The target is a DUF721 domain-containing protein from Burkholderiales. Its binding site is a largely hydrophobic helical surface that continues onto neighbouring strands, with charged residues around the edges.

Target sequence: MRPPVRSPAEGPSVPAPLSLDEAMRRSAPLAHLASMLAASRARLDVVRPLLPAPLARAVSAGPVDAESGNWVLLASSPPVAAKLRHWQPRLEAALKEAGLLPAVIRIKVQAG

The starting design, a 63-residue minibinder that meets the site with two helices: QEEEEEEEEEDEENQEILKAAFRALKKLMRAAKASGDDDDGIIAIIAEMIRFARNYRFVLRND

Predicted starting complex, target first:
Amino acid sequence: MRPPVRSPAEGPSVPAPLSLDEAMRRSAPLAHLASMLAASRARLDVVRPLLPAPLARAVSAGPVDAESGNWVLLASSPPVAAKLRHWQPRLEAALKEAGLLPAVIRIKVQAG
Amino acid sequence: QEEEEEEEEEDEENQEILKAAFRALKKLMRAAKASGDDDDGIIAIIAEMIRFARNYRFVLRND
């Protein structure tokens, strides 16, 4: 429950021009999402350059699991997931080399 | 049984947090497009966050 901060002098005709930083200060859920994205993006930046271009285009980053520290890597189809599993030891080694621990990838299929 | 219900409540709470983030992101996207000025590529950043939020929601529902 947010405490109300009243600014009745502000007219509704002009949308509040919020910077992303200001929006994150005002929204704990948005700040949480941004932090999770940053952790996931750091991992994606390490592994994506190692993949052949068609495979790299067919994967996307999921969250880092809070309890295990495992990183979800989403495949666009079951054949893509199968190819990713072939690459998985190299990807995990690269994460370990970069210090992104525990360097465990969970591959899941998300069509669309 | 009660441990399973507690875990379900945490998952439900995480999904509510994510719904709030979606609402904030959609509002930011609408405001950015209405301004007609895309300083520093803010529309692209918001779109990336929306995509990631969608991925996160999928994992929460299917994990």

All structures and binding effects here are computed, and however plausible, none has been measured. Every swap is in the binder, and each round starts from the best design so far.

Round 1 changes asparagine 55 to serine and aspartate 63 to leucine. Asn55 hydrogen-bonds to the target's Ala61 backbone and rests against its Leu74, while Asp63 forms a salt bridge with its Arg106. The pair is predicted to weaken binding and is dropped. Ser55 only grazes the target and Leu63 finds no lasting partner, so either lost polar contact could be responsible.

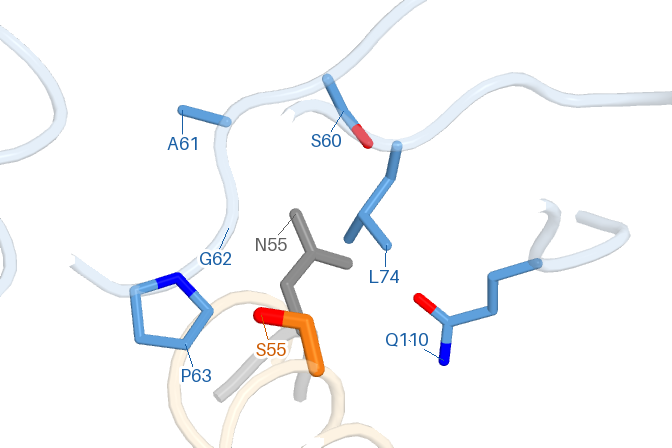
Asparagine 55 to serine, with the old side chain gray, the new one orange, and target residues including Ala61 and Leu74 blue. The close-ups each come from a single predicted structure, whose polar contacts are dashed; the description keeps to bonds found in a majority of the models.

Round 2 swaps isoleucine 17 to valine and phenylalanine 52 to tyrosine. Ile17 touches target Pro29, and Phe52 sits in a pocket formed by target Leu33, Met36, Leu37, Ser40, Gly62 and Pro63. The result is a much poorer predicted binder. Both new residues keep those contacts, and Tyr52 adds a hydrogen bond to the target's Met36 backbone. The contacts do not explain the loss, though burying a hydroxyl may be costly.

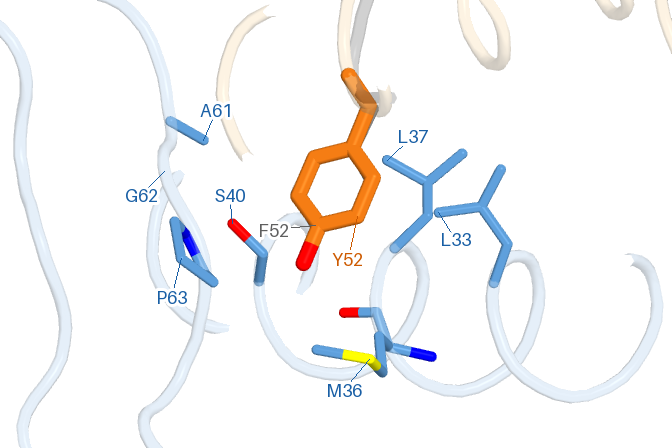
Phenylalanine 52 to tyrosine among target Leu33, Met36, Leu37 and Pro63.

Round 3 takes leucine 25 to phenylalanine and leucine 28 to alanine, on the first helix, where they meet target Leu30 and Ala23 respectively. The variant is far inferior by the score. It cannot be placed reliably on the target, so crowding at 25 and a gap at 28 are only possible explanations.

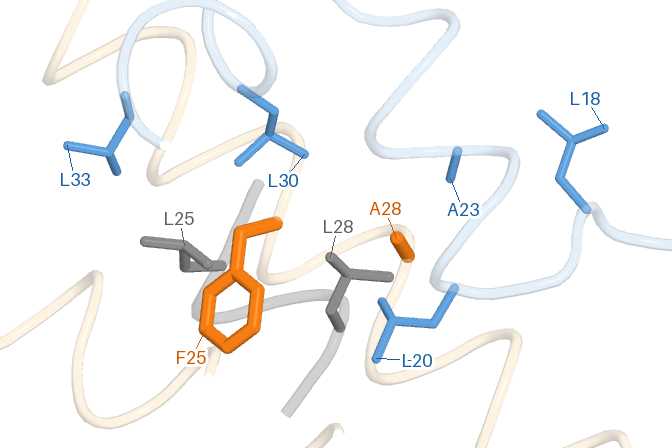
Leucine 25 to phenylalanine and leucine 28 to alanine, with target Leu20, Ala23 and Leu30.

Round 4 changes isoleucine 42 to glutamate and isoleucine 45 to arginine, on the second helix. Ile42 brushes target Leu20, and Ile45 lies against it. The modelled interaction gets stronger, and both swaps are carried forward. Glu42 hydrogen-bonds to the target's Leu20 backbone, while Arg45 keeps the Leu20 contact and forms a salt bridge with target Asp21. Arginine probably suits this edge because its long stem covers a leucine while its tip reaches an acid, but the two swaps' contributions cannot be separated.

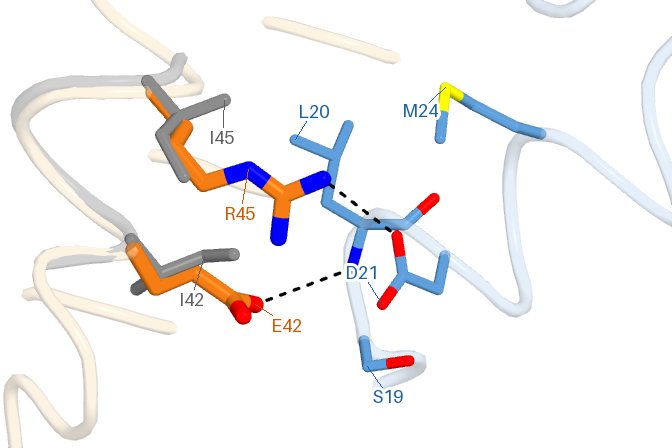
Isoleucine 42 to glutamate and isoleucine 45 to arginine beside target Leu20 and Asp21.

Round 5 combines phenylalanine 52 to glutamine, alanine 53 to histidine and aspartate 63 to glutamate. Phe52 fills its pocket, Ala53 touches target Leu33, and Asp63 now just skims target Lys108. This set is expected to hurt greatly. No dependable binding arrangement emerges, perhaps because polar side chains at 52 and 53 suit the greasy surface poorly.

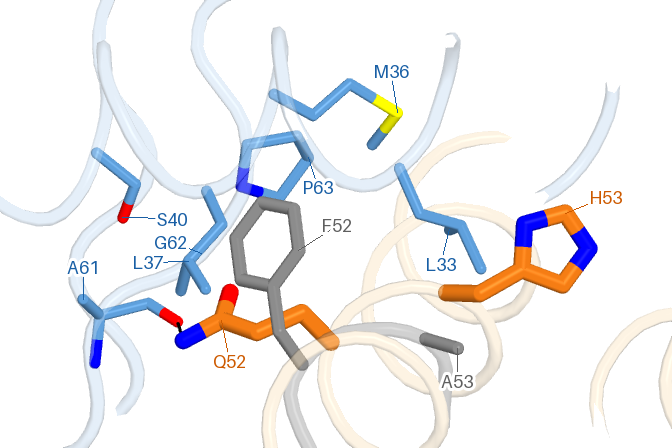
Phenylalanine 52 to glutamine and alanine 53 to histidine, with target Leu33, Met36 and Leu37.

Round 6 swaps glutamine 15 to isoleucine and aspartate 63 to glutamine. Gln15 has no stable contact with the target, and Asp63 has only its light touch on target Lys108. The variant is a better predicted binder and becomes the best design so far. Neither new side chain gains a contact, but the backbone of binder Asn62 now hydrogen-bonds to target Lys108, so the benefit may be indirect.

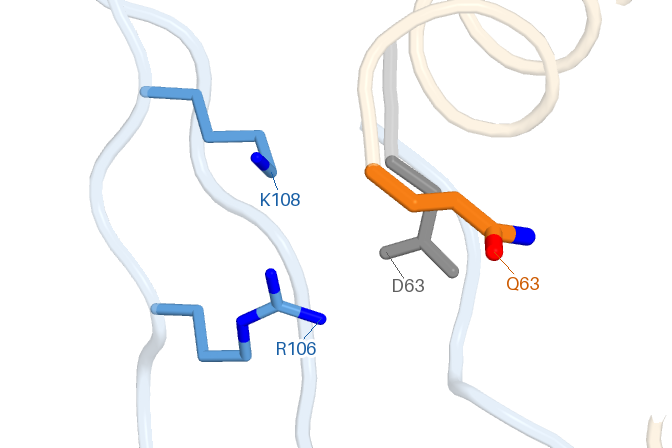
Aspartate 63 to glutamine near target Arg106 and Lys108.

Round 7 tries glutamate 42 to lysine and phenylalanine 58 to isoleucine. Glu42 bonds to the target's Leu20 backbone, and Phe58 covers its strand residues Leu74, Val109 and Gln110. The modelled interaction gets much weaker. Lys42 bonds to the target's Leu18 backbone instead, and Ile58 retains only target Gln110. Binder Leu28 also loses target Leu20, and binder Asn62 its hydrogen bond. Both the charge reversal and the reduced strand coverage could contribute.

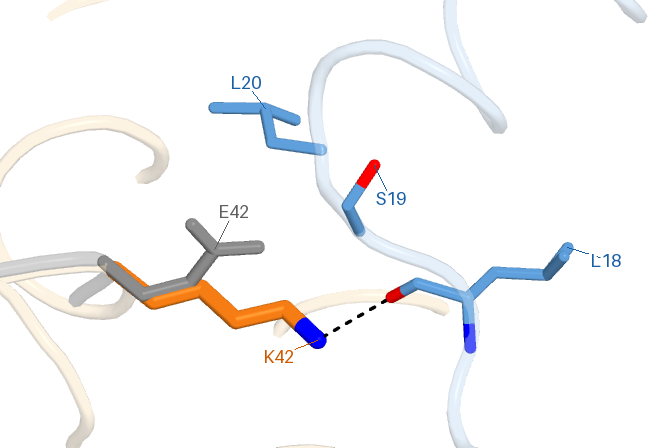
Glutamate 42 to lysine beside target Leu18, Ser19 and Leu20.

Round 8 changes glutamate 48 to histidine and tyrosine 56 to phenylalanine. Glu48 touches target Leu37 and pairs with target Arg41, while Tyr56 lies on target Met36 and Pro63. Predicted binding is about the same, and neither swap is kept. Both positions hold their packing, but the salt bridge goes, suggesting that neither it nor the tyrosine hydroxyl is essential.

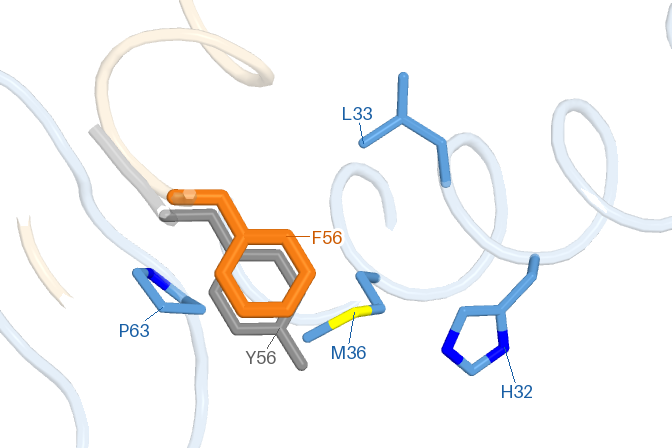
Tyrosine 56 to phenylalanine with target Met36 and Pro63.

Round 9 brings leucine 25 to valine, glutamate 42 to methionine and phenylalanine 52 to tryptophan. The old residues engage the target's Leu30, Leu20 backbone and pocket, respectively. Together the swaps are predicted to weaken binding sharply. Val25 and Met42 make only glancing contact, and binder Ile17 loses target Pro29. Trp52 stays in the pocket and hydrogen-bonds to target Ser40, which apparently cannot offset those losses or its own bulk.

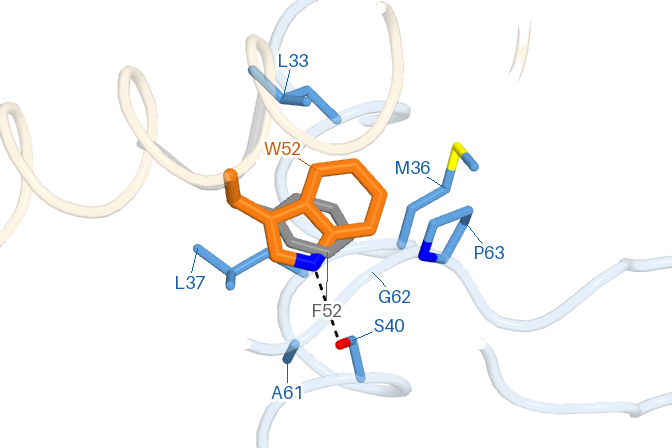
Phenylalanine 52 to tryptophan among target Leu33, Met36, Leu37 and Ser40.

Round 10 takes glutamate 7 to serine, leucine 28 to tryptophan and phenylalanine 52 to tryptophan. Glu7 lies near the like-charged target Glu67, Leu28 nestles against target Leu18, Leu20 and Ala23, and Phe52 occupies the pocket. By the score, this design is far inferior. Ser7 removes the charge pairing and Trp52 again bonds to target Ser40, but Trp28 misses target Leu20. Binder Met49 loses target Met24 and binder Asn62 its hydrogen bond, hinting that the larger rings disturb the fit.

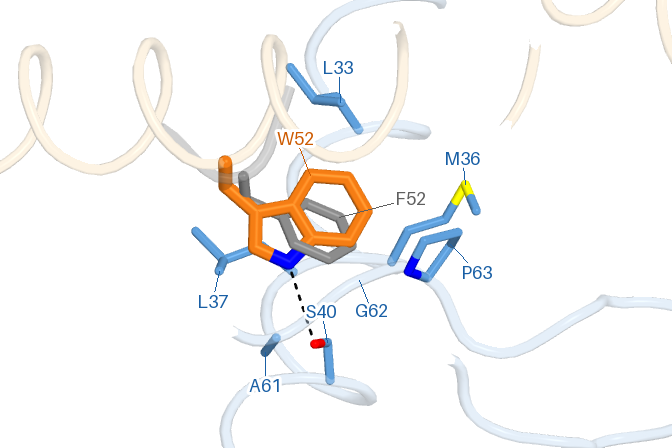
Phenylalanine 52 to tryptophan with target Ser40, Gly62 and Pro63.

Round 11 swaps isoleucine 46 to valine and alanine 53 to phenylalanine, positions that touch target Leu20 and Leu33 respectively. The change is expected to hurt. Both contacts persist and others appear with target Leu30 and Ser19, but binder Met49 loses target Met24. A ring in place of a methyl group may shift the helix, though the contacts give no clear cause.

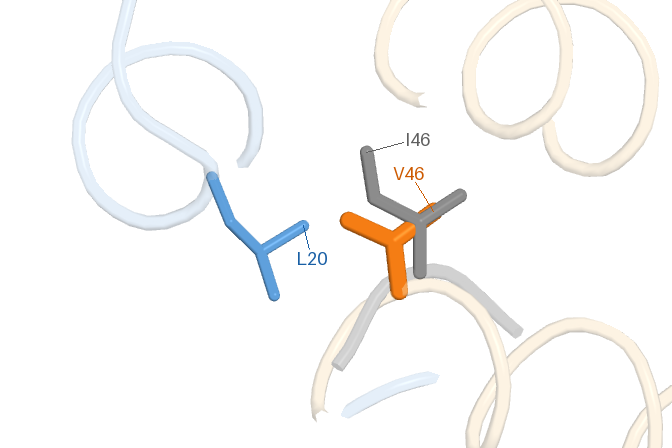
Isoleucine 46 to valine beside target Leu20.

Round 12 changes glutamate 10 to alanine, isoleucine 17 to leucine and arginine 54 to lysine. Glu10 is close to target Glu67, Ile17 rests on target Pro29 and His32, and Arg54 grazes target Gln110. The modelled interaction is essentially unchanged, so the swaps are set aside. Leu17 keeps both partners and seems an adequate substitute, while Ala10 and Lys54 make no lasting contact.

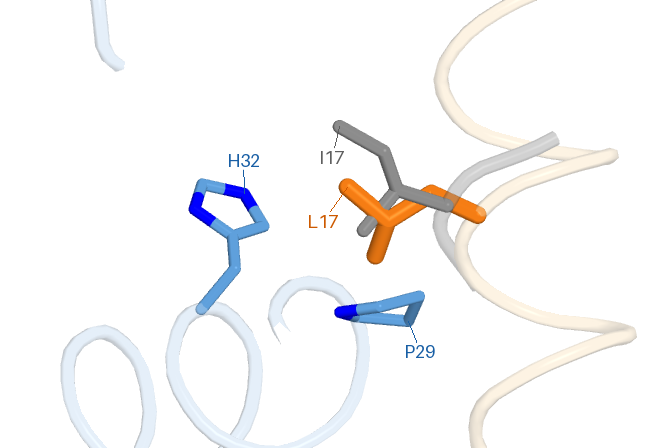
Isoleucine 17 to leucine with target Pro29 and His32.

Round 13 pairs tyrosine 56 to phenylalanine with phenylalanine 58 to tyrosine. Tyr56 contacts target Met36 and Pro63, and Phe58 contacts target Leu74, Val109 and Gln110. The variant is about level by the score and is not adopted. Both rings keep their partners, and Tyr58 adds a hydrogen bond to the target's Val109 backbone. The ring at 58 probably matters more than whether it carries a hydroxyl.

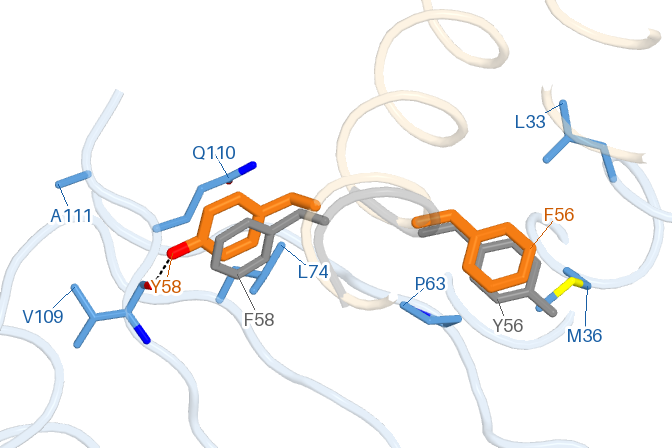
Tyrosine 56 to phenylalanine and phenylalanine 58 to tyrosine, with target Met36, Pro63, Leu74 and Val109.

Round 14 tries glutamate 2 to leucine, asparagine 14 to leucine and tyrosine 56 to threonine. Glu2 has no regular partner, Asn14 brushes target His32, and Tyr56 spans target Met36 and Pro63. The combination is predicted to strengthen binding, and all three swaps are kept. Leu2 remains unengaged, Thr56 holds target Pro63, and Leu14 now lies against target Met36. The first helix may thus take over covering that methionine, although no swap is tested alone.

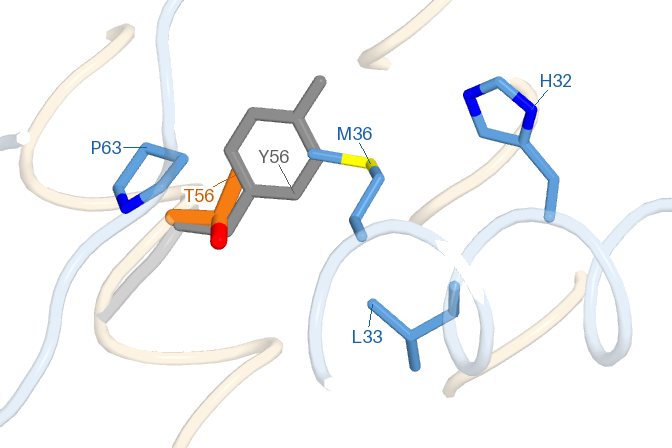
Tyrosine 56 to threonine near target His32, Met36 and Pro63.

Round 15 swaps glutamate 48 to aspartate and phenylalanine 58 to glycine. Glu48 meets target Leu37 and Arg41, and Phe58 lies across the target's strands. The modelled interaction becomes far weaker. Asp48 loses the salt bridge, Gly58 has no stable contact, and binder Asn55 loses its bond to target Ala61. Glycine leaves the strands uncovered and may also loosen the helix.

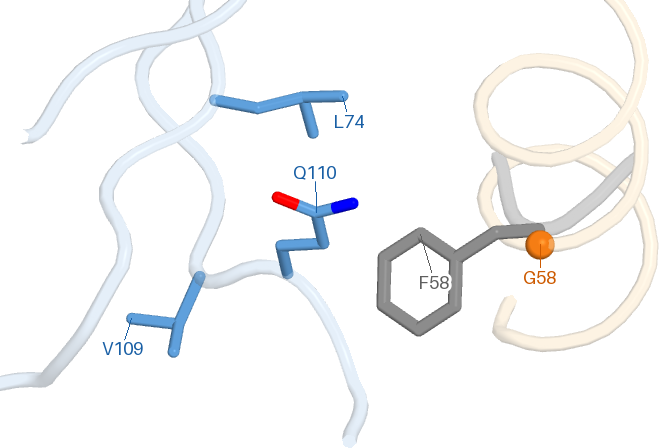
Phenylalanine 58 to glycine with target Leu74, Val109 and Gln110.

Round 16 changes leucine 28 to serine and isoleucine 46 to tryptophan. Both touch target Leu20, and Leu28 also meets target Leu18 and Ala23. This is a much poorer predicted binder. Ser28 only skims target Pro17, Trp46 spreads over target Leu20, Ala23 and Leu30, and binder Leu14 loses target Met36. Contacts shift well beyond the swaps, suggesting that the binder sits differently.

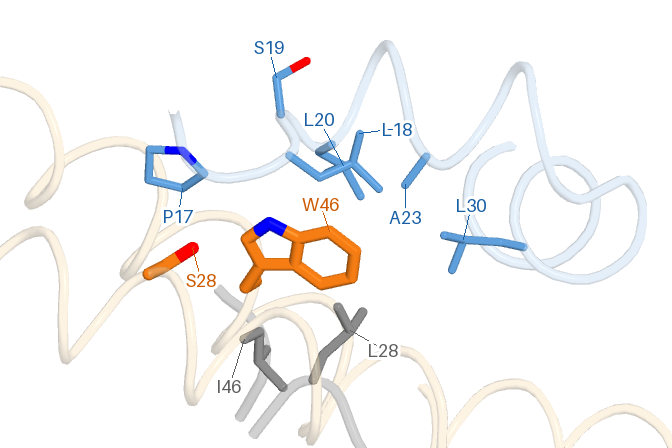
Leucine 28 to serine and isoleucine 46 to tryptophan, with target Pro17, Leu20, Ala23 and Leu30.

Round 17 takes glutamate 48 to aspartate and phenylalanine 58 to proline, again altering the partners of target Arg41 and the target's strands. The pair is expected to hurt badly. Asp48 keeps the salt bridge this time, though not the packing on target Leu37. Pro58 makes no lasting contact, and binder Asn55 again loses target Ala61. The missing ring and proline's tendency to break helices are the likelier causes.

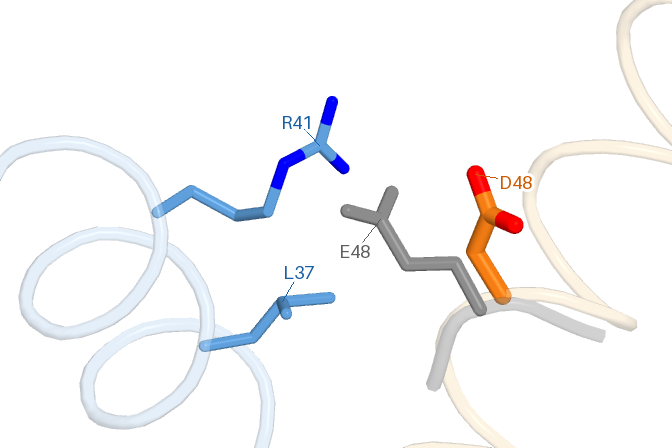
Glutamate 48 to aspartate beside target Leu37 and Arg41.

Round 18 swaps phenylalanine 52 to methionine and alanine 53 to asparagine. Phe52 fills the pocket, and Ala53 sits against target Leu33. The design is far inferior by the score, and its placement on the target is uncertain. Flexible methionine may replace a flat ring poorly, or asparagine may be too polar beside a leucine.

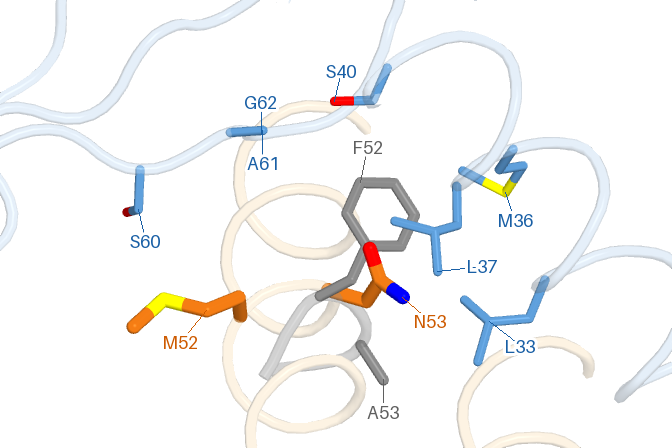
Phenylalanine 52 to methionine and alanine 53 to asparagine, laid onto the earlier design's pose, with target Leu33, Met36 and Leu37.

The best design overall comes from round 14 and includes the swaps from rounds 4 and 6. It is a far better predicted binder than the start, with a confidently modelled interface.

Final sequence: QLEEEEEEEEDEELIEILKAAFRALKKLMRAAKASGDDDDGEIARIAEMIRFARNTRFVLRNQ

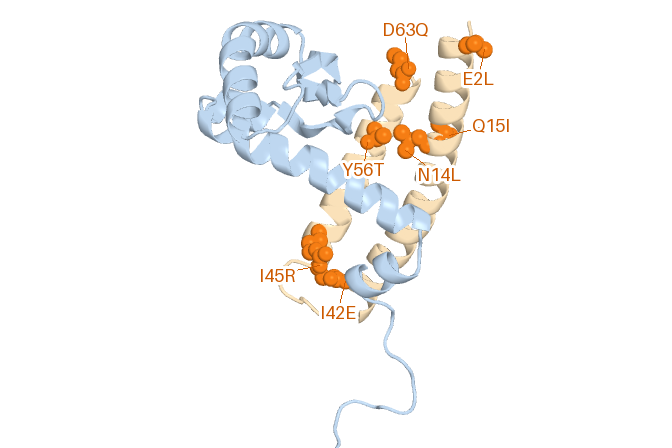
The final complex, with the target pale blue, the binder pale orange and side chains that differ from the start as orange spheres.

The predictions favor a hydrophobic face built around two binder rings: phenylalanine at 52, in the pocket lined by target Leu33, Met36 and Leu37, and phenylalanine or tyrosine at 58, over target Leu74 and Val109. Around them, they favor medium-sized nonpolar side chains at binder positions 14, 17, 25, 28, 46 and 49, and a small one at 53. Position 56 can do without a ring, at least alongside binder Leu14. At the edges, the favored polar contacts run from binder Glu42 and Asn55 to the target's backbone, and from binder Arg45 to target Asp21.

Because the swaps come in groups, these preferences are inferred. The predictions argue against replacing binder Phe52, removing the ring at 58, enlarging 53, or resizing the leucines at 25 and 28. They also give no reason to trade the existing fit in the pocket for an extra hydrogen bond.